Tracing a minibinder's interface with a Pseudidiomarina Fe-S metabolism protein

The starting design was a 64-residue minibinder with three helices, the first beginning with a long run of arginines. Its target was an Fe-S metabolism associated domain-containing protein from Pseudidiomarina, possibly just one domain of it, and the design had no reliably predicted position there. All structures and outcomes here came from computational prediction, not from laboratory measurement.

Target sequence: MGGREQRMRFLVQQAATLPTFSAVERDMAQEVFGCEARVWLLLNLRPDDTAEDSIEVRFDSESRVVKGLLALIQQAVDGASAQQVADYDLDAHLAALGLTDFVSSSRRNGLRAAVTLLKESAARPG

Starting binder sequence: MRSRRRRRRRRRRRRLRRMARFMRIFSLLYELDGDADPEQVIPHLARIFPGADEEIEFFAEFAA

Here is the predicted structure of the unmutated complex.
């Protein structure tokens, strides 16, 4: 496990997997408060003929590092059911990747705000 | 007949999508750790998604 430079490079690589939202998409998106940088969420429900819908999740941010962290969240929850989104544990995910101490408490609180909004949006009653 | 075939295809696509998601998480752990194996990843998946036991069991069988 490399030091801070390796983790930074990894997050920059993950950020590159997320397309930047267009102006129209940012206008349609929900903005997350509590983050040091601006963060946007686009969430869509994909109906299916079982009780478990598939949720499309896309994030964007002005910060490359925050965007990299959001890319990890997006990869874990994009295509998940509403129940899986409700159950998603951000702290456990960061710990599994060895990123817990890398992320400042301010950034972690911002990421928690993003996950809270995600969970609220996914849990809309049907 | 057509509705059964469409329902079966949708169910299969959902299952594959769920598998792909877990494979993405596994791949990222491998990229950072360089030597992650499925037996070490399964406990992490159970912590990240505590309510997904059936899907984690399915992934564990696939990854074995």
């Amino acid at each position: 496990m490399g030091g801070r430079e390796q983790r930074m490079r990894f997050l920059v690589q993950q950020a590159a997997t997320l397309p930047t939202f267009s102006a129209v998409e940012r206008d349609m998106a929900q903005e997350v408060f509590g983050c040091e940088a601006r963060v946007w969420l686009l969430l869509n429900l994909r109906p299916d003929d079982t009780a478990e819908d598939s949720i499309e999740v896309r994030f964007d941010s002005e910060s490359r590092v925050v965007k990299g962290l959001l890319a990890l969240i997006q990869q874990a929850v994009d295509g998940a059911s509403a129940q899986q989104v409700a159950d998603y544990d951000l702290d456990a995910h960061l710990a599994a990747l060895g990123l817990t101490d890398f992320v400042s408490s301010s950034r972690r609180n911002g990421l928690r705000a993003a996950v809270t909004l995600l969970k609220e949006s996914a849990a809309r009653p049907g | 007949m057509r509705s059964r075939r469409r329902r079966r295809r949708r169910r299969r696509r959902r299952r594959l999508r769920r598998m792909a998601r877990f494979m993405r998480i596994f791949s990222l752990l491998y990229e950072l750790d360089g030597d992650a194996d499925p037996e070490q990843v399964i406990p992490h998946l159970a912590r990240i998604f505590p309510g997904a036991d059936e899907e984690i069991e399915f992934f564990a069988e696939f990854a074995a």

At each step, a script changed a few binder residues in the running best, initially the starting design, and the variant was compared with it.

Step 1 put glycine in place of Arg5, in the first helix, and methionine in place of Phe49, in the loop after the second. Neither old residue had contacts that could be trusted. The variant scored below the starting design and also lacked a settled position, so the interface offered no explanation.

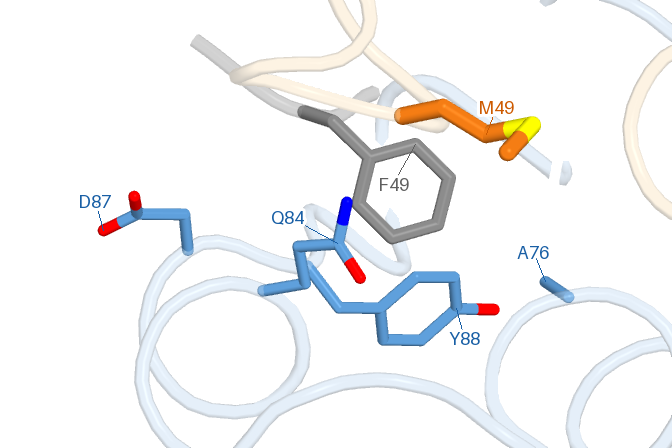
Methionine in place of binder Phe49, with the old side chain gray, the new one orange, and target Ala76, Gln84, Asp87 and Tyr88 blue. Here and below, any dashes link polar atoms that lie close in one sampled model; the discussion ignores those that don't recur across predictions.

Step 2 tried alanine in place of Arg18 and of Glu55, arginine in place of Pro43, and leucine in place of Phe49. These positions spanned all three helices and a loop, and had no known target partners. The combination was computed to be unfavorable. Its placement stayed uncertain, and no single change could be blamed.

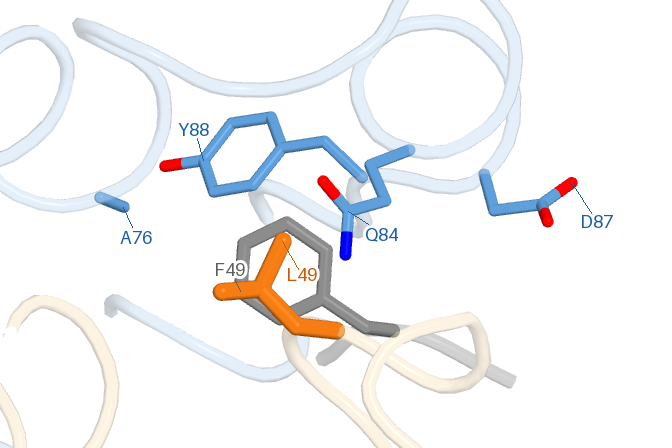
Leucine in place of binder Phe49, with target Ala76, Gln84, Asp87 and Tyr88.

Step 3 brought lysine in place of Arg10 in the first helix, with glutamate in place of His44 and valine in place of Arg47 in the second. None had established contacts. This set was predicted to be damaging. It lowered the binder's positive charge, but without a credible pose the result could not be tied to that.

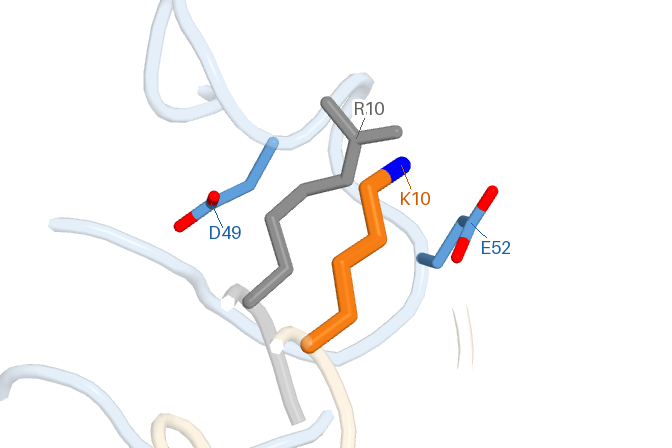
Lysine in place of binder Arg10, with target Asp49 and Glu52.

In step 4, the first helix received glutamine in place of Glu31 and isoleucine in place of Leu32, and the second received glycine in place of Ile48. What the old residues touched was unknown. The result scored below the start, again without a dependable pose. Glycine removes a hydrophobic side chain and tends to loosen helices, which may have contributed.

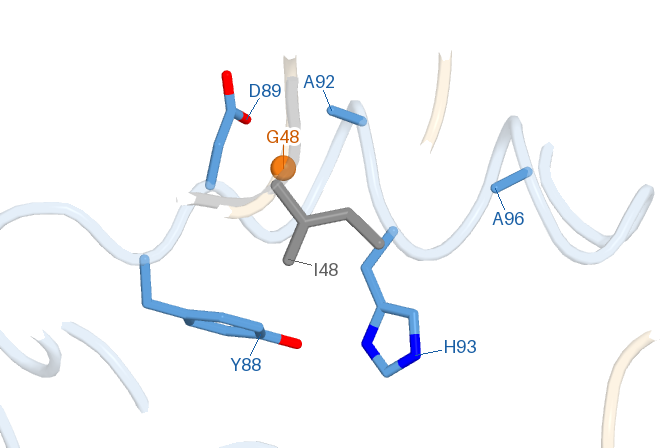
Glycine in place of binder Ile48, with target Tyr88, Asp89, Ala92, His93 and Ala96.

Step 5 combined alanine in place of Arg7, leucine in place of Glu31, and lysine in place of the loop's Phe49, all without defined partners. The changes were computed to be unfavorable. Each exchanged a charged side chain for a nonpolar one or the reverse, but the binder remained unplaced and the cause unclear.

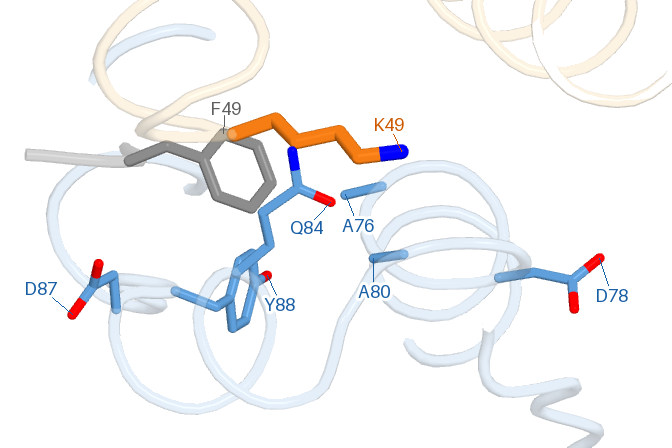
Lysine in place of binder Phe49, with target Ala76, Gln84, Asp87 and Tyr88.

Step 6 altered each helix, with threonine in place of Leu28, histidine in place of Arg47, and arginine in place of Glu55. No contacts could be assigned to the originals. The variant was predicted to be damaging and found no firm position. Threonine suits a helix less well than leucine does, one possible cost.

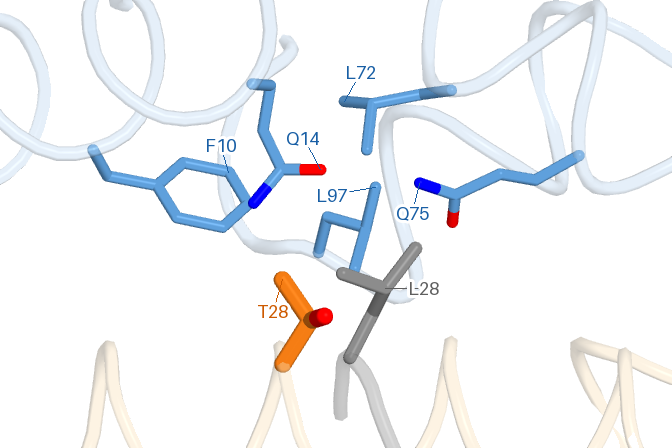
Threonine in place of binder Leu28, with target Phe10, Gln14, Leu72, Gln75 and Leu97.

Step 7 again used threonine in place of Leu28, now with glutamate in place of Arg6, methionine in place of Ile48, and arginine in place of Glu61. These helical positions had no reliable contacts either. The design scored below the start, with no trustworthy interface to show why.

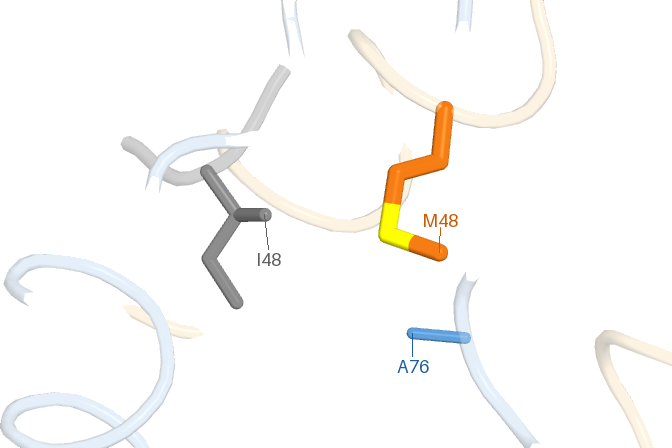
Methionine in place of binder Ile48 near target Ala76, with the old binder laid onto the new pose.

Step 8 placed glutamate in place of Arg13 and lysine in place of Tyr30, both in the first helix and both without known partners. The pair was computed to be favorable and became the running best. The binder now had a defined position, although neither new residue steadily touched the target. The benefit was probably indirect: a glutamate among arginines could ease repulsion and steady the helix, though the two changes were never separated.

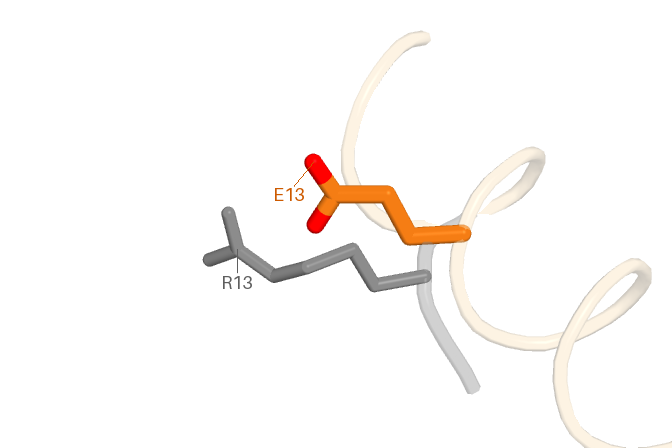
Glutamate in place of binder Arg13, with no target residue close enough to draw.

Step 9 tested serine in place of Arg21, methionine in place of Leu32, and alanine in place of Glu55. In the first helix, Arg21 had rested on target Ala76, Val77 and Ala80 and hydrogen-bonded to Gln84 and the Ala76 backbone, while Leu32 met target Met1, Phe10 and Leu97. Glu55, in the third, had also hydrogen-bonded to target Gln84. The variant scored far below the running best, and its pose became uncertain. Arg21 was a plausible culprit, since serine cannot match arginine's long nonpolar stem and hydrogen-bonding tip.

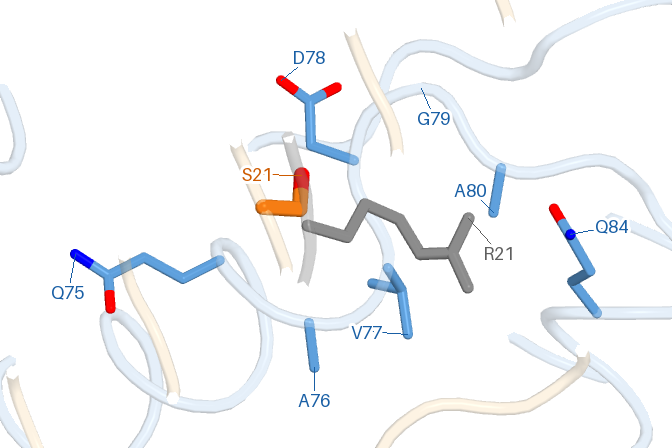
Serine in place of binder Arg21, with target Ala76, Val77, Ala80 and Gln84.

Step 10 paired histidine in place of Arg47 with threonine in place of Glu55. Arg47 had only grazed target Asp89 and Ala92, and Glu55 had its hydrogen bond to target Gln84. The pair was predicted to be severely damaging, leaving no dependable pose. Such modest contacts hardly explained so large a loss, and effects on the binder's own helices were possible.

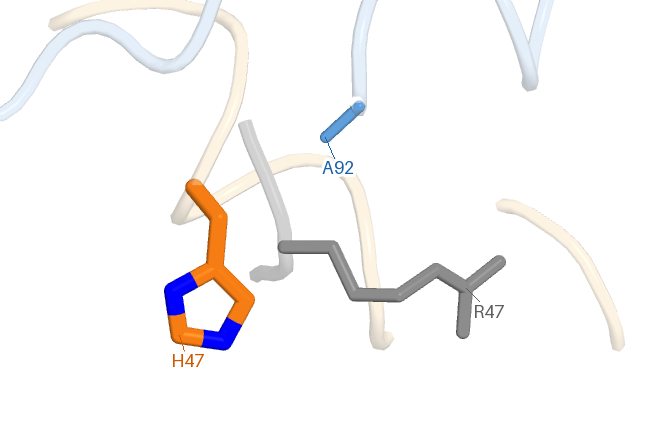
Histidine in place of binder Arg47, with target Ala92.

Step 11 introduced valine in place of Ile25, glutamine in place of Ala52, and leucine in place of Ala63. Ile25, in the first helix, had sat against target Ala76, while Ala52 in the loop and Ala63 in the third helix had no steady contacts. The set was predicted to be advantageous and was carried forward. Val25 stayed against target Ala76, Gln52 reached target Gln84, and Leu63 made no lasting contact. Binder Leu29 also gained packing on target Ala96. The longer loop side chain and added hydrophobic contact may have helped. Binder Glu55 lost its bond to target Gln84, so that bond was apparently dispensable here.

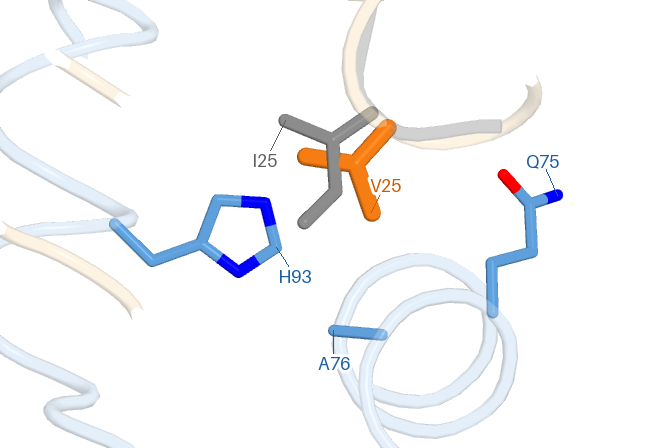
Valine in place of binder Ile25, with target Gln75, Ala76 and His93.

Step 12 put proline in place of Arg4, methionine in place of Leu32, and methionine in place of Phe49. Arg4 had no steady partner, Leu32 lay against target Phe10 and Leu97, and Phe49 against target Ala76 and Tyr88. This variant scored above the running best and replaced it. Met32 kept the same hydrophobic partners, Met49 merely brushed target Ala76, and Pro4 had none. Binder Arg14 and Arg18 lost salt bridges to target Glu52, so the contacts did not explain the gain. Both methionines had appeared in rejected variants, a reminder that a change can share the fate of its companions.

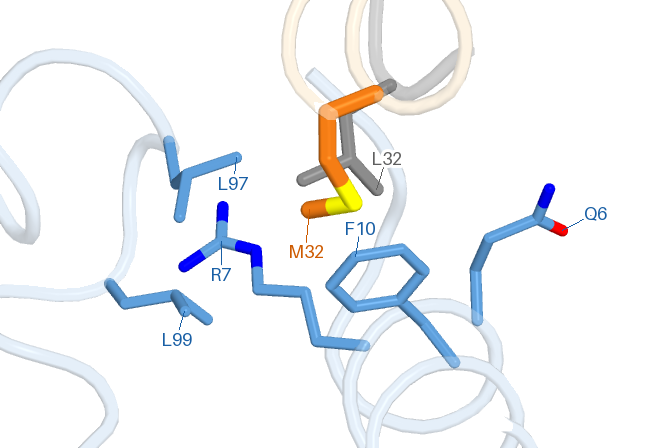
Methionine in place of binder Leu32, with target Gln6, Arg7, Phe10, Leu97 and Leu99.

Step 13 combined proline in place of Arg2, leucine in place of His44, lysine in place of Ala46, and arginine in place of Phe62. Only His44, in the second helix, had steadily touched the target, at Ala96. The changes were computed to be favorable and gave a new running best. Leu44 kept that contact, Pro2 lightly touched target Asp49, and Lys46 and Arg62 had no steady partners. Binder Arg14 regained its salt bridge to target Glu52. Leucine may suit alanine's methyl group better than polar histidine does, but its contribution was not isolated.

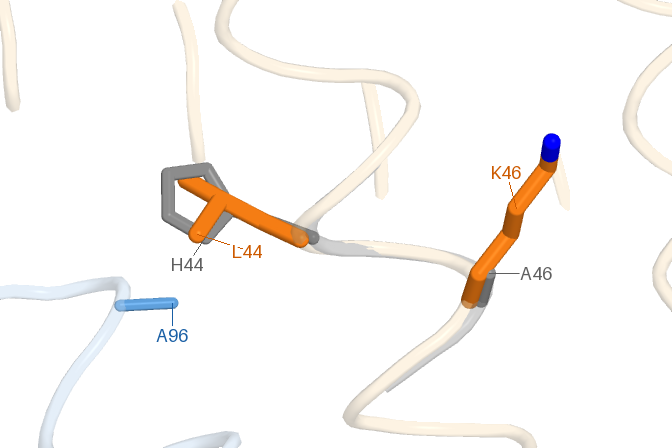
Leucine in place of binder His44 and lysine in place of Ala46, with target Ala96.

Step 14 tried lysine in place of Met19 in the first helix and arginine in place of Pro43 in the second, neither in steady contact with the target. The pair was predicted to be tolerated, scoring about level, and the running best stayed. The new residues also lay outside the interface. Binder Arg14 lost its packing and salt bridge with target Glu52, suggesting that this pairing mattered little.

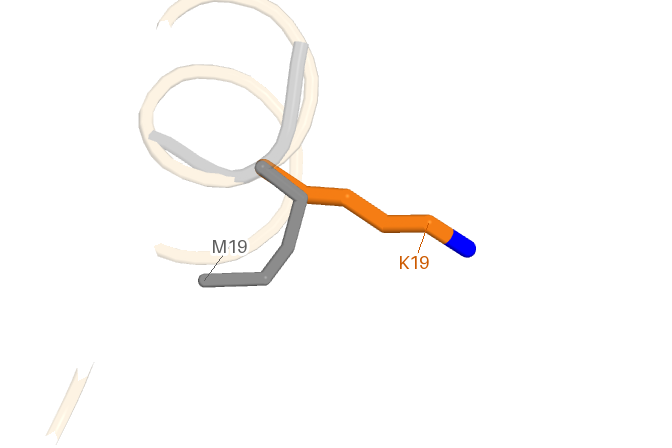
Lysine in place of binder Met19, with no target residue close enough to draw.

Step 15 used valine in place of Pro2, methionine in place of Val25, and methionine in place of Gln52. Pro2 had skimmed target Asp49, Val25 had rested on target Ala76, and Gln52 both touched and hydrogen-bonded to target Gln84. The combination was computed to be strongly unfavorable, and no reliable pose remained. Methionine may have been too long for a site that accepted isoleucine and valine, and at position 52 it could not replace glutamine's hydrogen bonding.

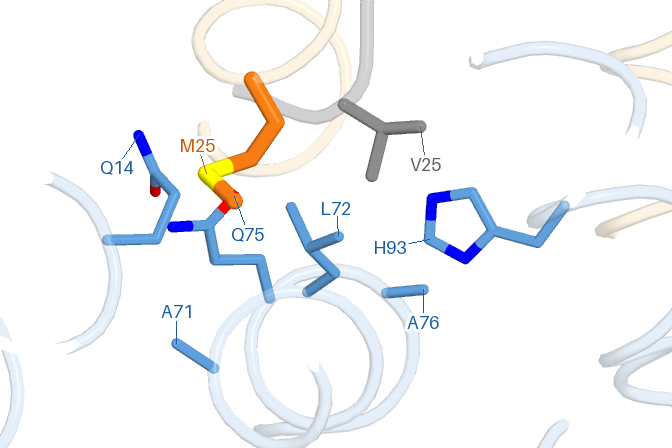
Methionine in place of binder Val25, laid onto the earlier design's pose, with target Gln14, Leu72, Gln75, Ala76 and His93.

Step 16 brought glycine in place of Arg5, arginine in place of Pro43, and glycine in place of Ala60, helical positions without steady target contacts. The variant scored about even with the running best and was not kept. The new residues made no lasting contacts either. Binder Arg14 moved its salt bridge from target Glu52 to Asp53, while binder Arg18 lost its bridge to Asp53. This acidic loop seemed to accept more than one arrangement of arginines.

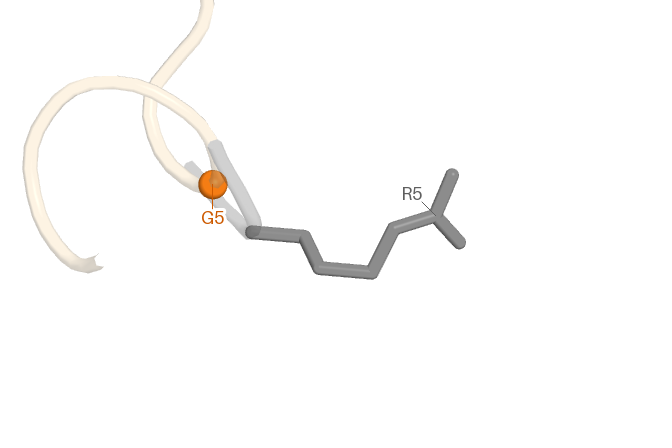
Glycine in place of binder Arg5, with no target residue close enough to draw.

Step 17 changed the first helix, with alanine in place of Phe22, arginine in place of Met23, and alanine in place of Glu31. Only Glu31 had touched the target, faintly, at Gln6 and Gln13. The design scored far below the running best. Ala31 grazed target Phe10 and binder Leu28 gained contact with target Gln75, but binder Arg17 lost its hold on target Arg46 and Asp53, and binder Arg18 its salt bridge to Asp53. Phe22 and Met23 may have supported the binder's own fold, so replacing them could have disturbed the interface indirectly.

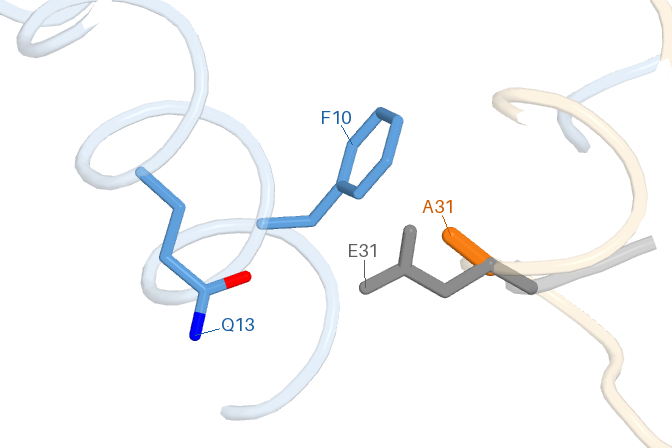
Alanine in place of binder Glu31, with target Phe10 and Gln13.

Step 18 put asparagine in place of Val25 and lysine in place of Ile48. Val25 had lain against target Ala76. Ile48, in the second helix, had nestled against target Tyr88, Ala92 and His93, with a backbone-to-backbone hydrogen bond to Asp89. The pair was predicted to be highly damaging, and the binder lost its defined position. Burying a polar amide or a charge where hydrophobic side chains had fitted was probably costly, though either change could have been responsible.

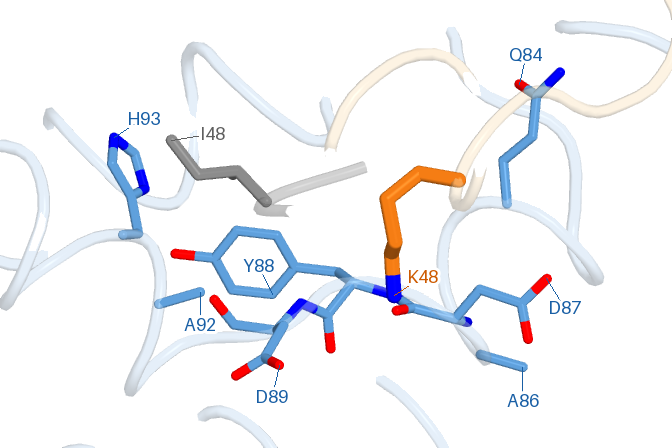
Lysine in place of binder Ile48, laid onto the earlier design's pose, with target Tyr88, Asp89, Ala92 and His93.

The best design overall came from step 13 and carried the changes of steps 8, 11, 12 and 13. It scored far above the start, with a confidently predicted interface.

Final binder sequence: MPSPRRRRRRRRERRLRRMARFMRVFSLLKEMDGDADPEQVIPLLKRIMPGQDEEIEFFAERLA

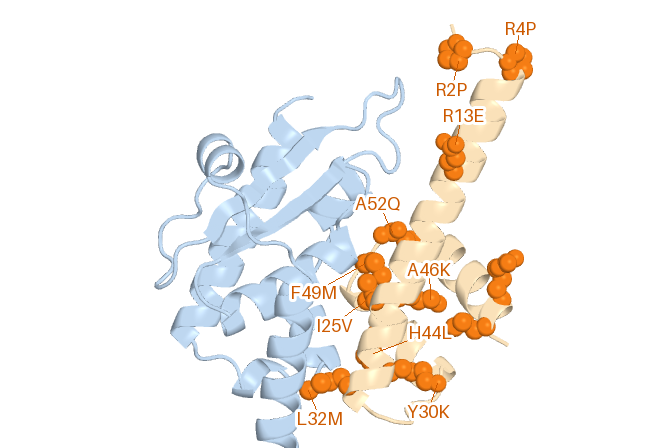
The whole final complex, with the target pale blue, the binder pale orange, and side chains that differ from the start as orange spheres.

On this target, the predictions favored hydrophobic side chains against a helical surface. Binder Val25 met target Ala76, and Ile48 met target Tyr88, Ala92 and His93. Binder Leu28, Leu29, Met32 and Leu44 together covered target Phe10, Gln14, Ala96 and Leu97. Position 25 appeared to need a compact, branched side chain, while position 32 accepted leucine or methionine.

Beside that surface, the predictions favored long side chains that could both pack and hydrogen-bond. Binder Arg21 lay across target Ala76, Val77 and Ala80 and shared target Gln84 with binder Gln52, while Arg24 bonded to the backbone of target Gln75 and Asp78. Binder Arg14, Arg17 and Arg18 addressed the acidic loop around target Glu52 and Asp53, although individual salt bridges there seemed expendable.

The predictions argued against polar or charged residues at binder positions 25 and 48, a long side chain at 25, shortening Arg21, and losing hydrogen bonding at 52. They also urged caution with Phe22, Met23, Arg47 and Glu55, whose target contacts were slight or absent in the later designs. Because every step combined changes, these preferences remain inferences, and whether any design really binds is unknown.